Researcher: A phenylalanine sits in a loop of our target, a YhcH/YjgK/YiaL family protein from Oscillospiraceae, facing a 76-residue minibinder.

The target is: MIFDKIANISRYCGLNPNLDLAFEYIEKHLDKMPNHIDLNGTDVYGNVFTYDTVPDEDSFFEAHAEFADIHIMRAGIERIAVSDISVLEIDEAHSDCDFWAMHGPEEVSIVLSPGSFLVVLPGDAHKLKMQIEESAAVTKSVFKVKMK

The starting binder is: MSKKEKKKKKRKRRARKMYYIMKSMYEYGGGLKFSDEDSEYLEELLALYKEYIDSGDEEGLKEVRDLFMEVIYKNA

This is the structural model for those sequences.
Amino acid sequence: MIFDKIANISRYCGLNPNLDLAFEYIEKHLDKMPNHIDLNGTDVYGNVFTYDTVPDEDSFFEAHAEFADIHIMRAGIERIAVSDISVLEIDEAHSDCDFWAMHGPEEVSIVLSPGSFLVVLPGDAHKLKMQIEESAAVTKSVFKVKMK
Amino acid sequence: MSKKEKKKKKRKRRARKMYYIMKSMYEYGGGLKFSDEDSEYLEELLALYKEYIDSGDEEGLKEVRDLFMEVIYKNA
């Protein structure tokens, strides 16, 4: 996983060509990202999501085998947990849409806020949408990046 | 709380977890593209699923989930 300030995002260029495409876009368009972003068809794209954060018990770990996710907080704050898939148990397996639902311990916990970003790679299971103290509205851009 | 009430709360909790799984598959499923028509339909199914959680309609929950998954896999 990568968790850093957006101002530092160029540190991570050169890891993967599809990640670079998203990082370069994010650097240039941070203040004016549209609701849907097509950078390379189904391989590199972004969407905006608006939702209320939830109690921890209403969240779950999800994982992807082919795609990385880049989370950019636009407004509000969200607690996100990340664990290696090896310490989790599978609840649902949907390989045709690159999606697994899992449960288990939280190895890392972060608070995603405006000005920071999170990258979860294949094998980085992530538990999303968690409230800090109480439910609050968030607006988040998520880029899907095919790693192979 | 009675045994009946405890069982109802457990079923509601499981259904709520399934709701968030379905919602995340729609939002974060890799390489999925939905037409505007399919997106609207999936959002309607998510809303209906939430209504059936509140009413405790277990047959409705199963039917909506099956319809939802059919559209997800058609577009996978």

Modeller: That residue is target F60. Structures and outcomes here are computed, not measured, with each effect drawn from comparing predicted interfaces.

Researcher: The first step edits the binder with I21E and Y28S. I21 rests on target F60 and A101, and Y28 on F49, E62, L128 and V142. Does the modelled complex tighten or loosen?

Modelled contacts aside, is there a change?

Modeller: It loosens greatly, with no reliable pose. Lost nonpolar contact may be why. The start remains the working design.

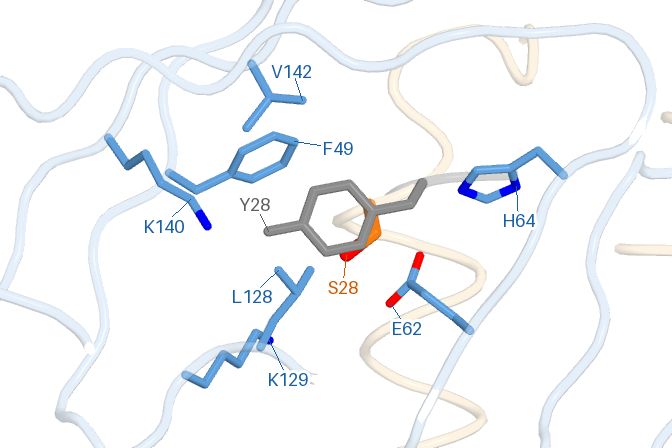
Y28S overlaid on the earlier pose near target F49 and V142, with the old side chain gray, the new orange and the target blue. Each close-up shows one of several predicted models, with close polar atoms joined by dashes; the text goes by what most predictions agree on, which may be fewer bonds.

Researcher: Y28H changes that same tyrosine, and G30P a loop glycine whose backbone hydrogen-bonds to target C97. Is this a weaker or stronger partner?

Modeller: Stronger, the prediction says, and both carry forward. H28 keeps target F49 and a backbone hydrogen bond to K144, while P30 meets H64, F67 and D98. Proline may also stiffen the loop.

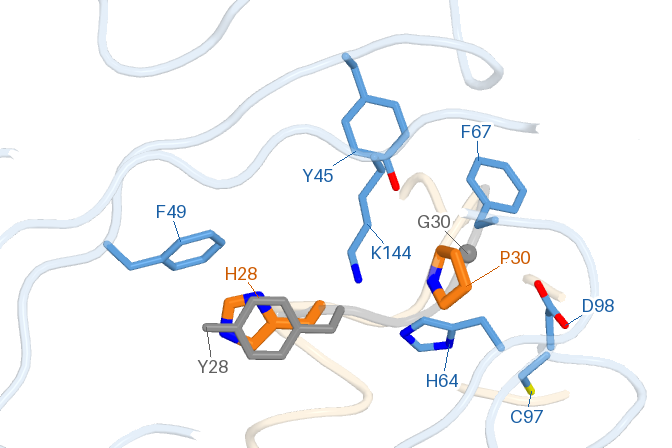
Y28H and G30P near target F49, H64 and K144.

Researcher: I21G, H28F and P30F alter the contacts with target F60, F49 and H64, respectively. How does the variant stack up?

Modeller: Far behind the working design in predicted binding, with no dependable pose. Glycine may leave a gap, or phenylalanine crowd the loop.

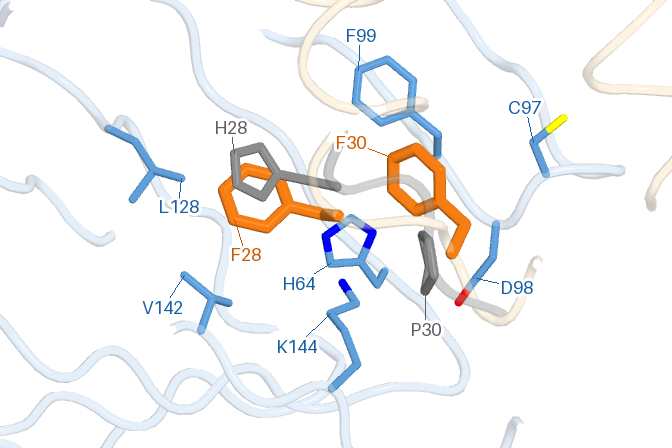
H28F and P30F near target H64, F99 and K144.

Researcher: I21F and P30L revisit two of those sites, and M25L replaces a methionine on target H94 and F99. Tighter or looser?

Modeller: Much looser in the model, which cannot place the binder confidently. Poor fit is possible, but no single edit can be blamed.

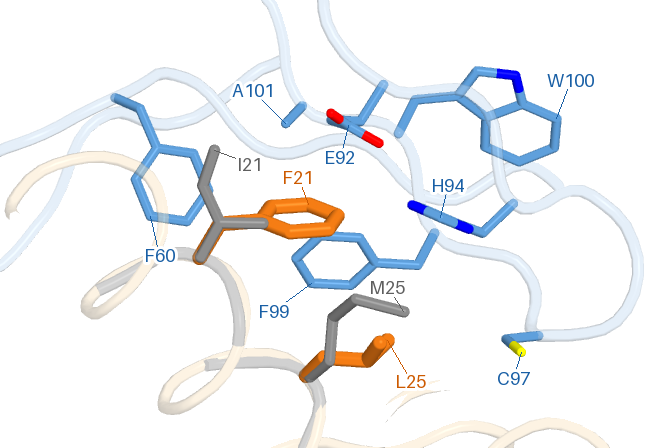
I21F and M25L overlaid on the earlier pose near target F60, H94 and F99.

Researcher: Suppose M25L comes with R13K, at a position without steady target contact. Weaker or stronger?

Modeller: Neither, by prediction, so the working design stays. L25 keeps target H94 and F99, and K13 grazes E57. Both edits preserve side-chain character, which may explain the tie.

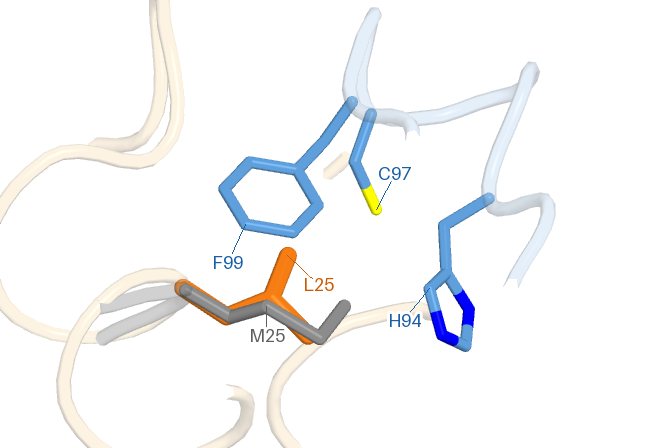
M25L near target H94, C97 and F99.

Researcher: How does M25L compare when paired with L32S, in a loop residue that brushes target Y45?

Modeller: It is predicted to fall behind. S32 hydrogen-bonds to target N47, but L25 loses H94. Since M25L was just tolerated, serine is the likelier cause.

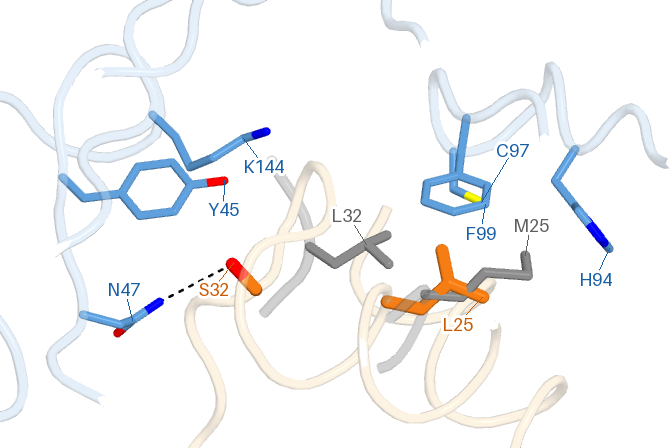
M25L and L32S near target N47, H94 and F99.

Researcher: Binder Y20 lies against target V54, D58 and F60, while Y73 hydrogen-bonds to H94 and touches C97. Do Y20F and Y73W tighten the complex?

Modeller: They loosen it in the model. F20 retains only target D58, and W73 hardly reaches H94. One or both hydroxyls may help position these side chains.

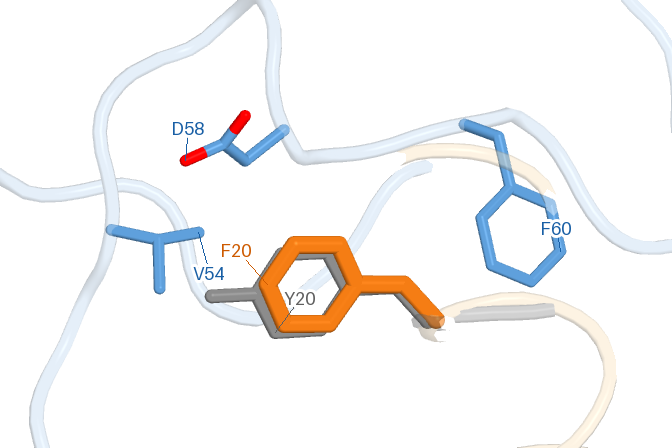
Y20F near target V54, D58 and F60.

Researcher: Take S24W, E27V and L32Y. S24 sits on target F60 and F99, E27 forms a salt bridge with K129, and L32 skims Y45. A weaker or stronger partner?

Modeller: Far weaker, as computed, and without a trustworthy pose. Tryptophan probably overfills serine's space, and valine cannot form the salt bridge.

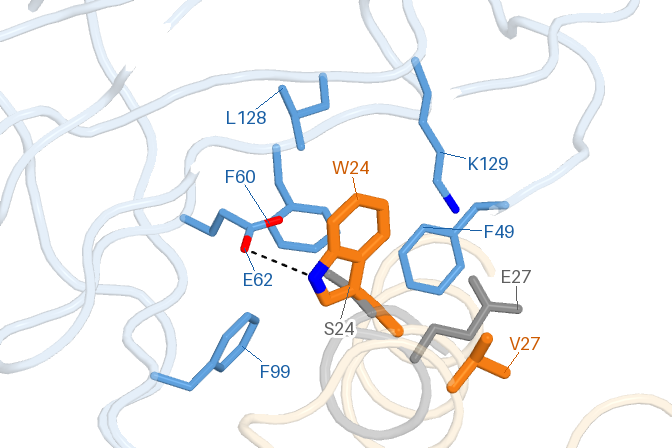
S24W and E27V near target F60, F99 and K129.

Researcher: M18 touches target E92, and Y20 still covers V54, D58 and F60. Where do M18Q and Y20Q put the binder?

Modeller: Ahead on predicted binding, and both join the working design. Q18 hydrogen-bonds to target E92, and Q20 to K129 while keeping F60. Amides both donate and accept hydrogen bonds, which plausibly suits these charged neighbours.

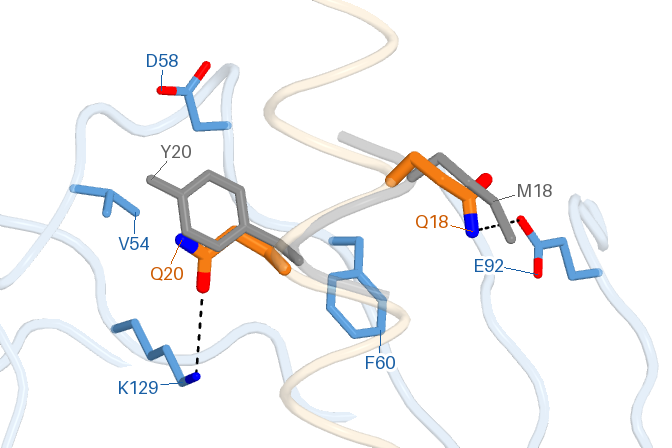
Y20Q and M18Q near target F60, E92 and K129.

Researcher: Consider H28K, P30Y and R65N. H28 touches target F49 and V142, P30 touches H64, F67 and D98, and binder R65 pairs with target E92. Tighter or looser?

Modeller: The modelled complex is far looser, its pose uncertain. Loop crowding or removing the salt bridge could contribute.

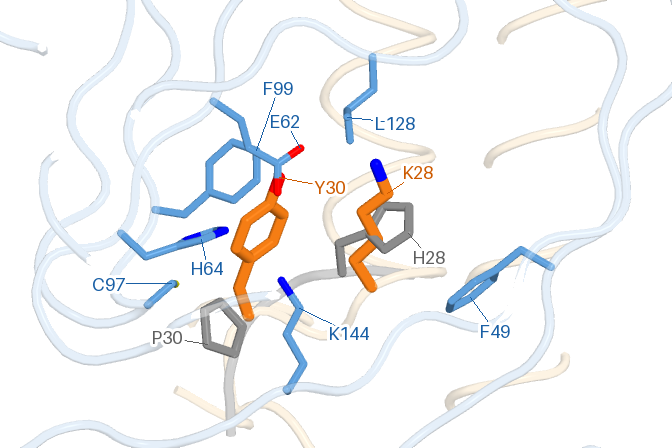
P30Y and H28K overlaid on the earlier pose near target F49, H64 and K144.

Researcher: I21 now contacts target F60, E92 and A101, and E27 contacts F49 and K129. Do I21M and E27Y make a stronger partner?

Modeller: A much weaker one, by prediction. M21 adds target F99, but the K129 salt bridge goes, as does binder Q18's bond to E92. Those polar losses may outweigh the extra packing.

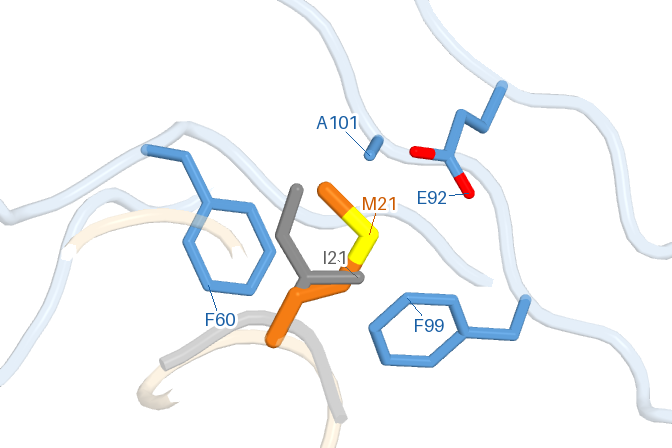
I21M near target F60, F99 and A101.

Researcher: How do M25L, Y26F and G29I stack up? M25 rests on target H94 and F99, Y26 has no lasting contact, and G29 grazes Y45.

Modeller: Ahead in the model, and all three are kept. L25 and I29 both reach target C97, while F26 stays off the interface. Binder H28 trades target F49 and V142 for hydrogen bonds to H64 and Y45. Nonpolar packing around C97 may help, though no edit is isolated.

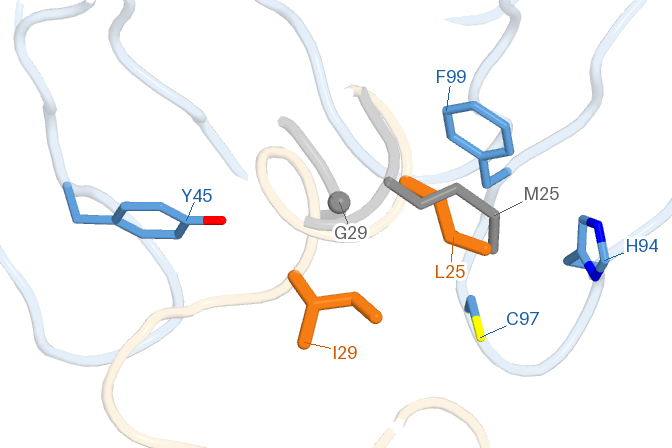
M25L and G29I near target H94, C97 and F99.

Researcher: I21L, I29L and M69P change residues lying on target F60, C97 and H94, respectively. Does the complex tighten or loosen?

Modeller: It is predicted to loosen sharply. Both leucines keep their contacts, but P69 leaves target H94, and E92 loses its bonds to binder Q18 and R65. Proline probably distorts the third helix.

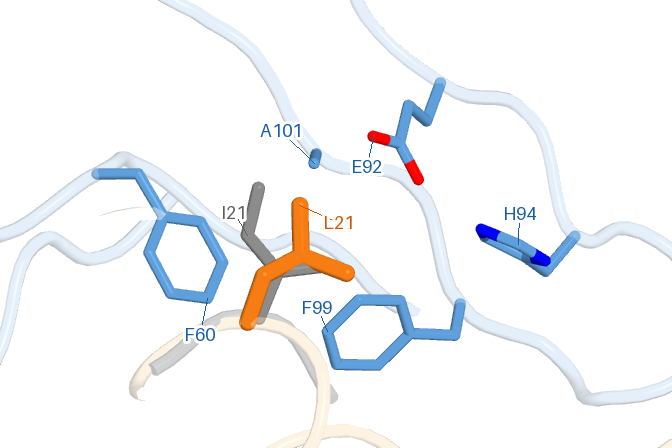
I21L near target F60, E92 and A101.

Researcher: K17 leans on target D58 and F60, and L25 on H94, C97 and F99. Weaker or stronger with K17Y and L25K?

Modeller: Far weaker in the prediction, although Y17 hydrogen-bonds to target D91 and M102, and K25 pairs with E92. Burying lysine beside F99 may cost more than those bonds repay.

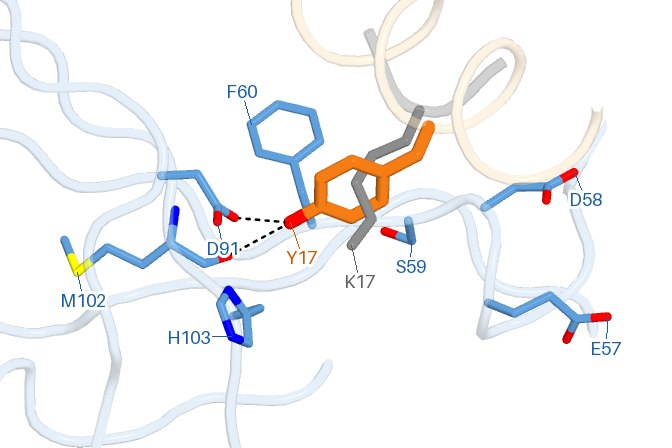
K17Y near target F60, D91 and M102.

Researcher: K23 brushes target K129, S24 meets F60 and F99, and L25 spans H94, C97 and F99. How do K23L, S24T and L25I compare?

Modeller: Far behind, as modelled. L23 and T24 keep their neighbours, but I25 holds only target F99. Threonine and isoleucine branch close to the backbone, which may fit this helix poorly.

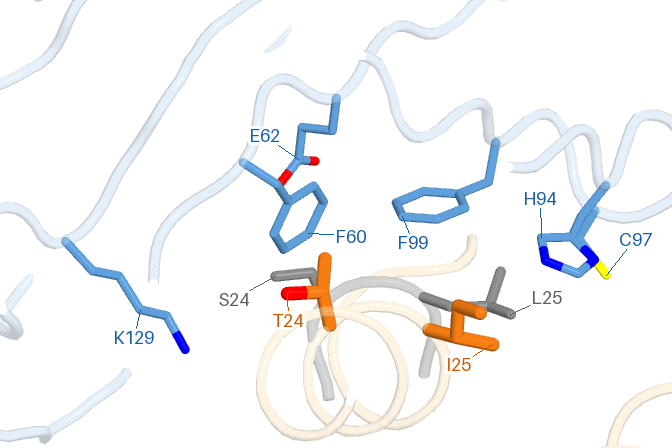
S24T and L25I near target F60, H94 and F99.

Researcher: R13 now touches target E57, while H28 hydrogen-bonds to Y45, H64, D98 and K144. Do R13K and H28Y tighten or loosen things?

Modeller: They loosen the computed complex. K13 keeps target E57, but Y28 lies on F49 and V142 without those hydrogen bonds. That suggests the smaller, more polar histidine fits better.

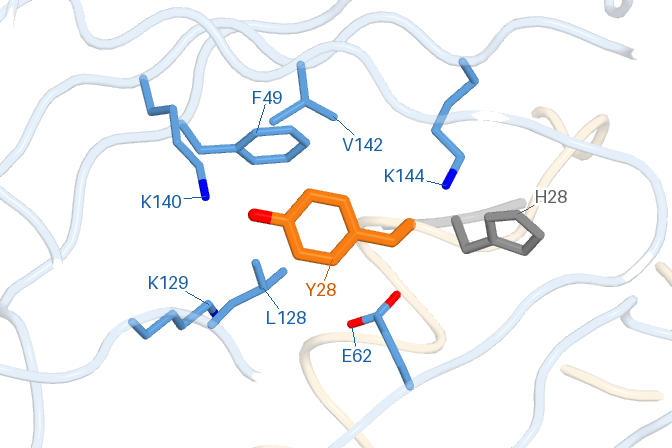
H28Y near target F49, V142 and K144.

Researcher: I21V, E27I and M69W alter contacts with target F60, K129 and H94, respectively. A weaker or stronger partner?

Modeller: Much weaker, by prediction, and the pose shifts. V21 loses target E92 and A101, while W69 keeps H94. Salt bridges to target K129 and D58 vanish, which probably contributes.

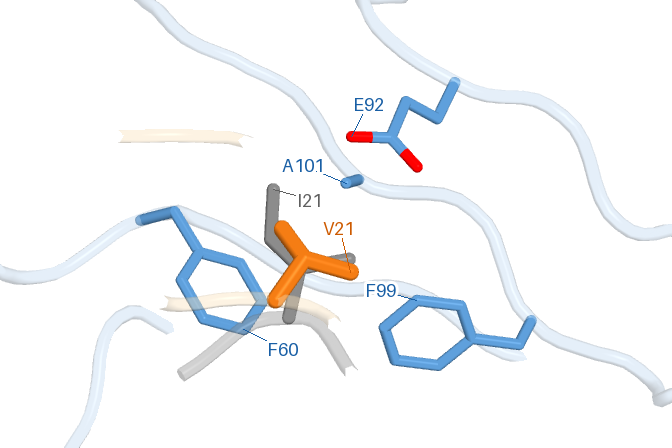
I21V near target F60, F99 and A101.

Researcher: Which design is best overall?

Modeller: The one carrying M18Q, Y20Q, M25L, Y26F, Y28H, G29I and G30P. It is predicted to bind far better than the start, with a confident interface.

Its sequence is: MSKKEKKKKKRKRRARKQYQIMKSLFEHIPGLKFSDEDSEYLEELLALYKEYIDSGDEEGLKEVRDLFMEVIYKNA

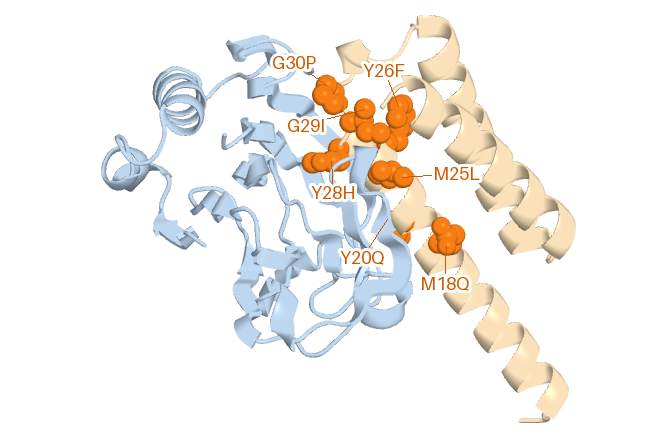
The final complex, with the target pale blue, the binder pale orange and side chains changed from the start as orange spheres.

Researcher: What does this target want from a binder?

Modeller: The predictions favor a helix presenting nonpolar I21 and L25 and small S24 to the patch around target F60, H94 and F99. They favor binder H28 for hydrogen bonds to target H64 and K144, followed by a loop with I29 on C97 and P30 on T42 and Y45. Around that core, binder R16, E27 and R65 pair with target D58, K129 and E92, glutamines suit positions 18 and 20, and binder M69 and Y73 hold target H94.

They disfavor charge at binder position 21 or 25, bulk at 24 or 30, proline in the third helix, and losing the acid at 27. Every variant replacing I21 fared far worse, but edits always came in groups, so each preference remains an inference.